Student: How does a binder grip a helical surface where acidic side chains lie among greasy ones? The target is YqgF, a pre-16S rRNA-processing nuclease from cyanobacteria, and the binder is a nanobody.

Target sequence: MIYLGFDPGQQKCGVAVMDDDRQLYHHAVVSTEDSLSEILMLCDRYKVEHLIMGDQTAAKTWYDRLKTTFPQLPLTLVDERNSSLEARERYWEMYPPRGLDRLIPKGLRQPEGPIDGIVAILLIERYWQGQISRRRF

Starting nanobody: QVQLQESGGGLVQPGGSLRLSCAASGTIFSSYVMGWYRQAPGKERELVASISKSDRKFYAESVEGRFTISRDNVKNTLYLQMNSLKPEDTAMYYCRDFDTQSWGQGTQVTVSS

Tutor: It has to cover the hydrocarbon while leaving the charges with partners or water. The target presents L36, L40 and M41 among acidic E33, D34, E38 and D44, with R65, T68 and T69 on another helical stretch. Numbering is sequential along each chain, without an antibody scheme. All structures and outcomes here are computed, and none has been measured.

Student: What is your verdict on S50T, in the binder's CDR2?

Tutor: Very favourable: predicted binding rises sharply, making this the current lead. Serine only grazes the target's L40, while threonine brushes both S37 and L40. The added methyl may fill a small gap, but these light contacts hardly explain so large a gain, especially as binder D99 loses its salt bridge to target R65.

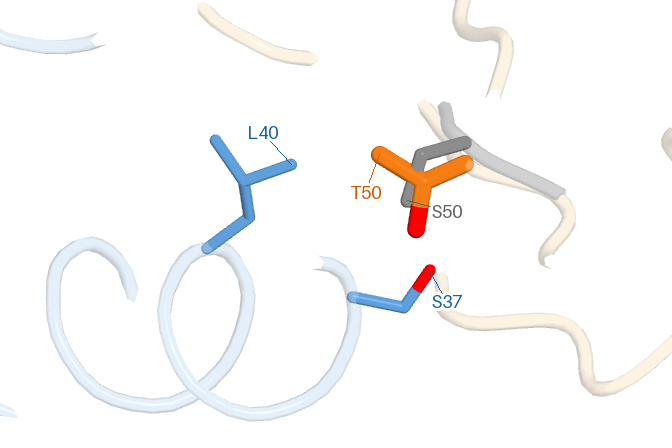
S50T near target S37 and L40, with the old side chain gray, the new one orange and target residues blue. In every panel, a dashed line is a polar contact in that particular model; a bond that most other predictions lack is treated as absent in the text.

Student: Is the R96T version, changed in CDR3, a better binder than the current lead?

Tutor: No, it is predicted to be far poorer. Arginine only just reaches the target's T68 and T69, and with threonine the complex cannot be modelled reliably. The long side chain may matter more than its faint contacts suggest.

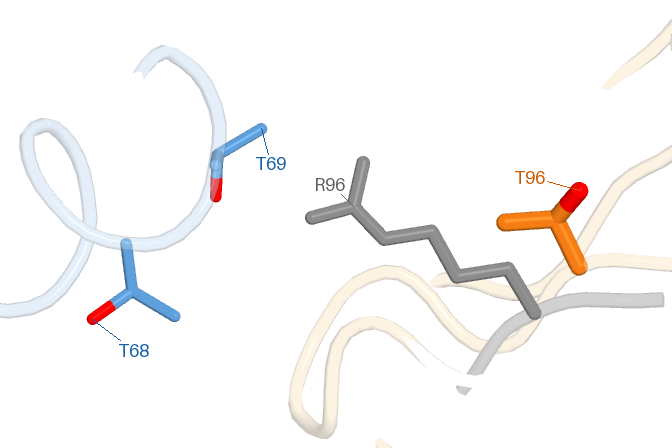
R96T with target T68 and T69.

Student: Does the variant with S52G and R56D, both in CDR2, bind more tightly?

Tutor: No, much less tightly in the prediction, with no dependable binding arrangement. Binder S52 hydrogen-bonds to target D34, while R56 lies against D34 and forms a salt bridge with E38. Losing a hydroxyl and putting an acid beside acids could both hurt, but their effects cannot be separated.

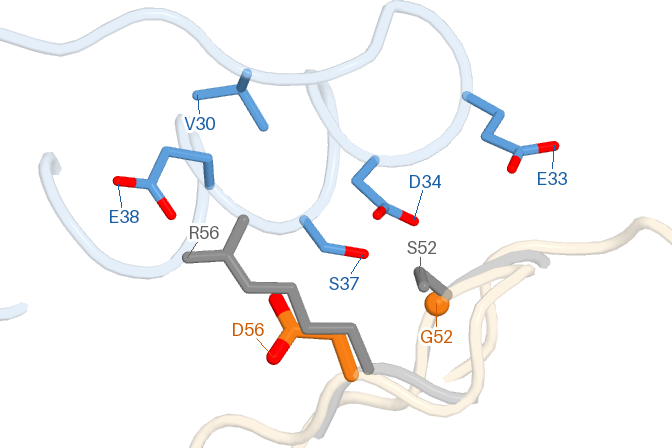
S52G and R56D with target V30, E33, D34, S37 and E38.

Student: How would you judge F58Y, also in CDR2?

Tutor: Favourable: predicted binding goes up, and this becomes the current lead. Phenylalanine rests against the target's M41. Tyrosine keeps that contact and adds a hydrogen bond to D44, so a ring with a polar tip seems to suit this boundary between grease and charge. The binder's framework L47 also trades target L40 for D44.

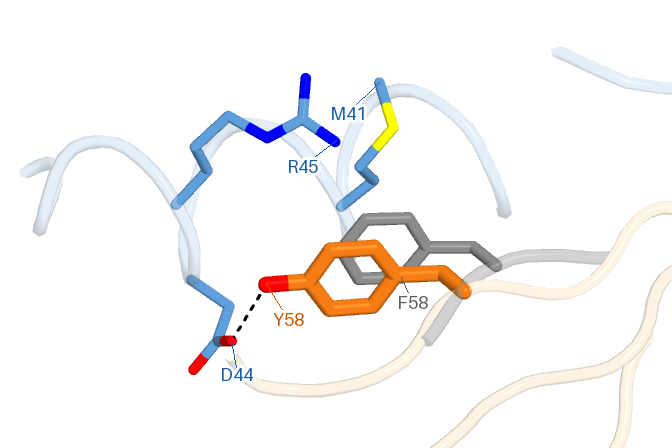
F58Y with target M41, D44 and R45.

Student: Does S54L in CDR2 make a better binder?

Tutor: No, a far poorer one by prediction. Serine donates a hydrogen bond to the target's D34, whereas leucine merely skims E33 and D34 and offers their carboxylates no partner, a likely cost. Binder T50 and K53 also lose touch with target L40 and E33, respectively.

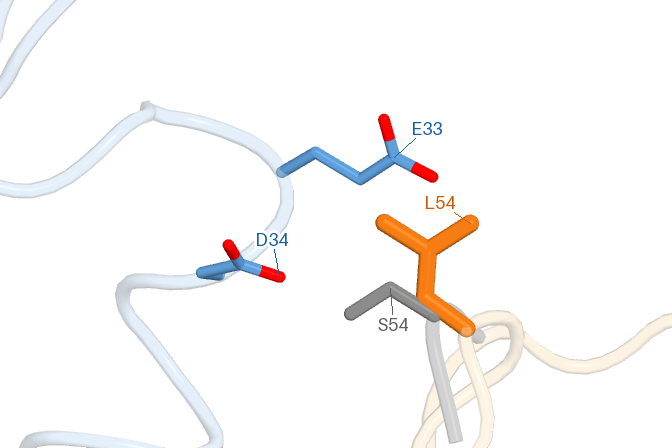
S54L with target E33 and D34.

Student: Does F98A in CDR3 tighten binding?

Tutor: No, predicted binding is weaker. Phenylalanine nestles against the target's L36, L40 and T69, while alanine makes only a backbone hydrogen bond to T69. The binder shifts: its L47 gains target L40, M41 and a backbone hydrogen bond to D44, but its Y58 lets go of D44 and its T50 of L40. Here the gains apparently fall short of the losses.

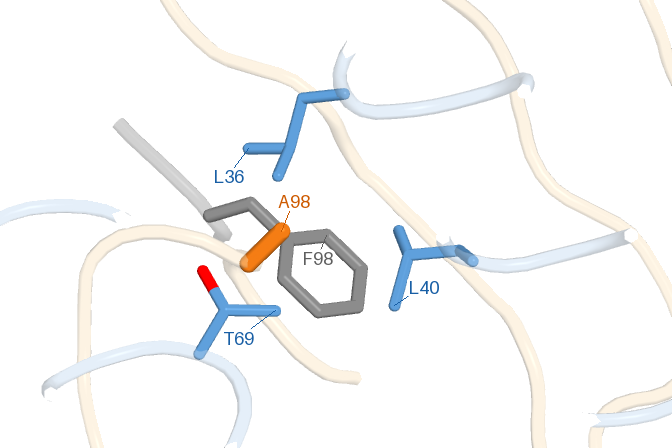
F98A with target L36, L40 and T69.

Student: What about Q101Y in CDR3?

Tutor: Very unfavourable: predicted binding drops steeply. Glutamine touches the target's T68 and hydrogen-bonds to T69. Tyrosine spreads across R65, T68 and T69 without that bond, and binder T50 loses target L40. A bulky ring may fit this polar edge poorly, despite touching more of it.

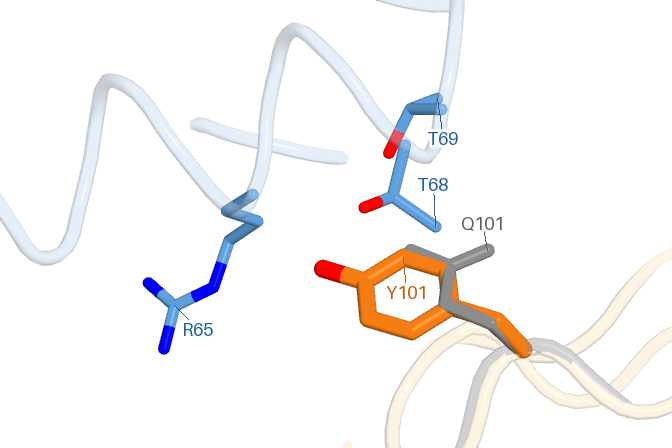
Q101Y with target R65, T68 and T69.

Student: Is the R96L version a better binder?

Tutor: No, it is expected to be much poorer, and no trustworthy complex emerges. In the current lead, binder R96 hydrogen-bonds to the backbone of target T68 and T69. Leucine's side chain cannot donate such bonds, which may explain the result.

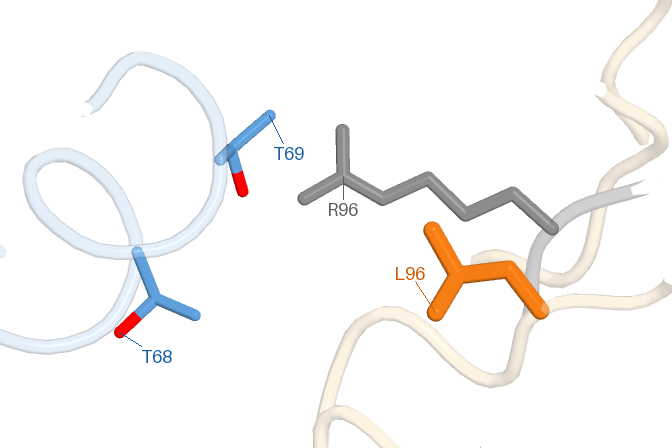
R96L with target T68 and T69.

Student: Does K53R in CDR2, together with R96N, bind more tightly?

Tutor: No, far less tightly by prediction, and the binder's placement becomes uncertain. Its K53 lies against target E33, and arginine preserves that charge. Asparagine at 96 can donate hydrogen bonds but may be too short to reach the backbone of T68 and T69. That fits the other replacements at 96, though K53R could contribute too.

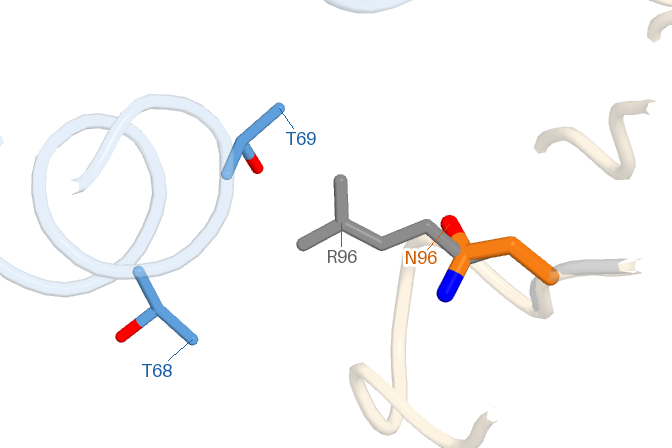
R96N near target T68 and T69, with the variant laid onto the earlier design's pose.

Student: What is the verdict on R56Y?

Tutor: Unfavourable: predicted binding goes down. In the current lead, the arginine's salt bridge is with target D34. Tyrosine gives that up to lean on S37, and binder T50 again loses target L40. This acidic patch seems to prefer a positive partner.

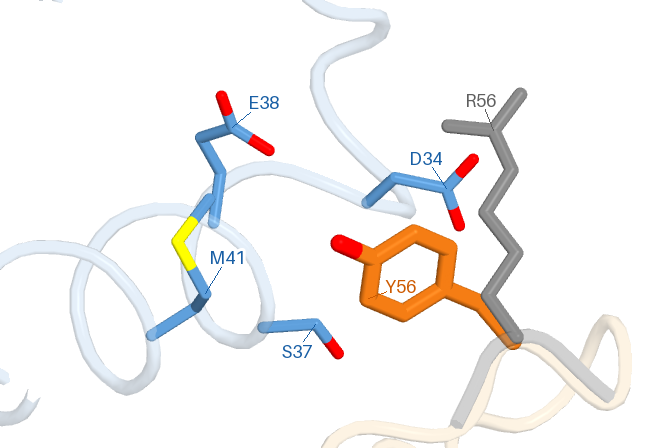
R56Y with target D34, S37, E38 and M41.

Student: Does V33Y in CDR1 give a better binder?

Tutor: No, the prediction is far poorer and leaves the binding geometry unresolved. Valine sits against the target's S37, where there is probably too little room for a tyrosine ring.

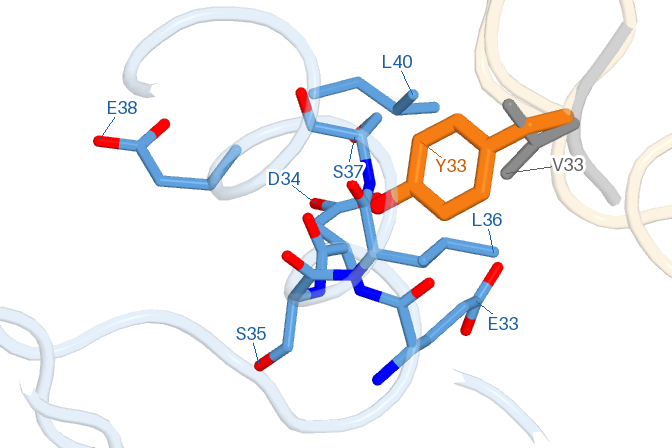
V33Y near target E33 through E38 and L40, with the variant laid onto the earlier design's pose.

Student: Does the F98L variant bind more tightly?

Tutor: No, predicted binding is much weaker, without a credible docked structure. Leucine stays hydrophobic but may not match the flat ring's fit against target L36, L40 and T69. The contacts do not explain why it fares worse than the smaller alanine.

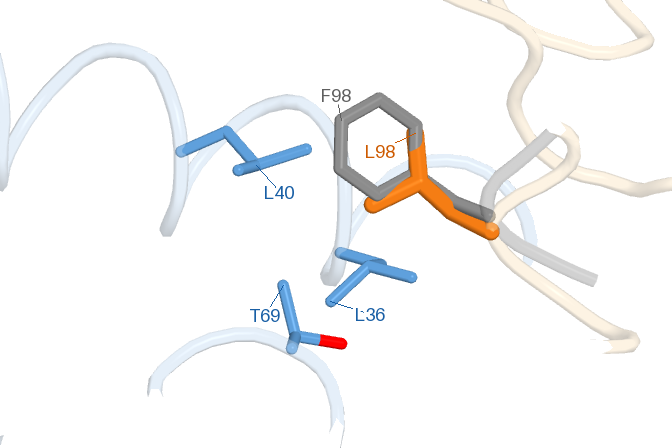
F98L with target L36, L40 and T69.

Student: How do you rate K53Y?

Tutor: Strongly unfavourable for predicted binding, and the complex cannot be placed with confidence. Lysine runs alongside the target's E33. Tyrosine removes a positive charge near that acid and adds bulk, and either might be responsible.

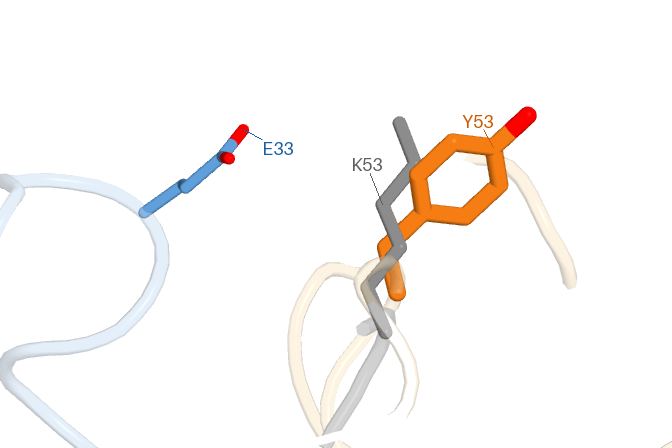
K53Y with target E33.

Student: Is the S30N version, changed in CDR1, a better binder?

Tutor: No, they are predicted to be on par, so the current lead stays. Neither residue makes lasting contact with the target. The contacts of binder T50 with target L40 and binder K53 with target E33 disappear here too, so their loss alone is a weak explanation for declines elsewhere.

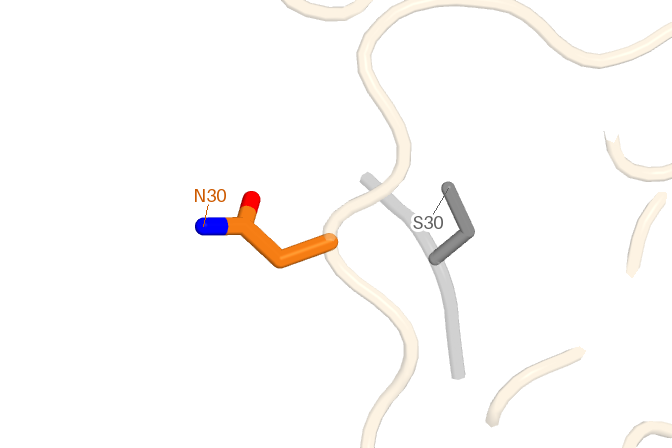
S30N, with no target residue close enough to be drawn.

Student: Does F98A combined with Q101N bind more tightly?

Tutor: Yes, more tightly in the prediction, and it becomes the current lead. Alanine again swaps the ring's contacts for a backbone hydrogen bond to target T69, while asparagine keeps T68 but loses glutamine's bond to T69. The binder shifts, with the same gains at L47 and losses at T50 and Y58 as for F98A alone. Since that change by itself is unfavourable, the shorter amide may suit the shifted position. The contacts do not show why, and Q101N is untested on its own.

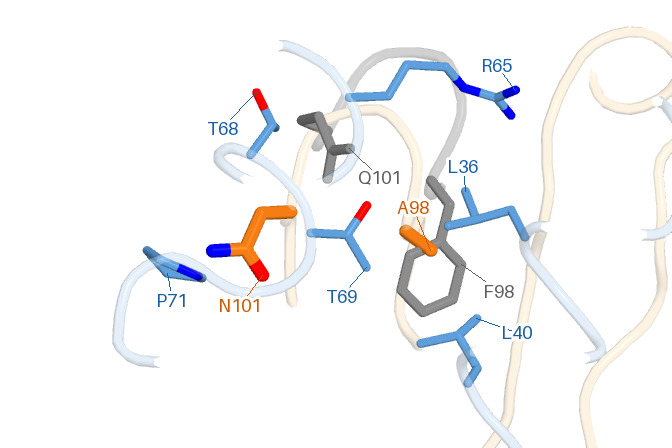
F98A and Q101N with target L36, L40, R65, T68, T69 and P71.

Student: Which design is best overall?

Tutor: The one carrying S50T, F58Y, F98A and Q101N. It has a confidently modelled interface and is predicted to bind far better than the start.

Final nanobody: QVQLQESGGGLVQPGGSLRLSCAASGTIFSSYVMGWYRQAPGKERELVATISKSDRKYYAESVEGRFTISRDNVKNTLYLQMNSLKPEDTAMYYCRDADTNSWGQGTQVTVSS

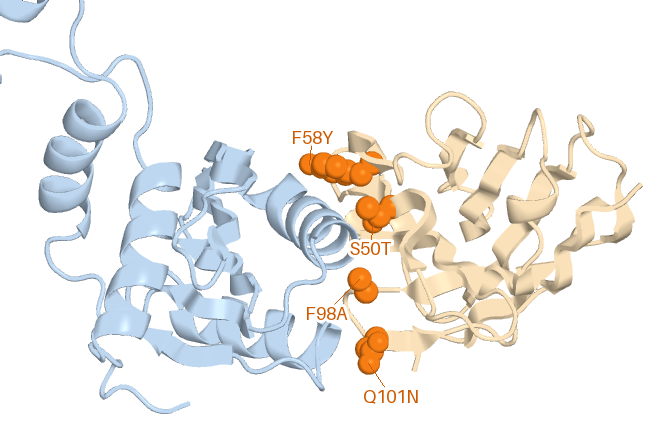
The whole final complex, target pale blue and binder pale orange, with side chains that differ from the start as orange spheres.

Student: So what does this target want from a binder?

Tutor: Around the target's E33 and D34, the predictions favour hydrogen-bond donors and positive charge, supplied by binder S52, S54, R56 and nearby K53. Along target L36, S37, L40 and M41, they favour compact V33 and T50, with framework L47 covering hydrophobic surface. Tyrosine at binder 58 offers both ring and hydroxyl, and in the final model it lies against target M41 and hydrogen-bonds to E38.

At the other helical stretch, they favour long R96 reaching the backbone of target T69, while binder D99 again pairs with target R65. Binder position 98 does well as phenylalanine, or better as alanine when paired with N101.

They disfavour tyrosine at binder 33, 53, 56 or 101, leucine at 54 or 98, and every replacement tried for R96.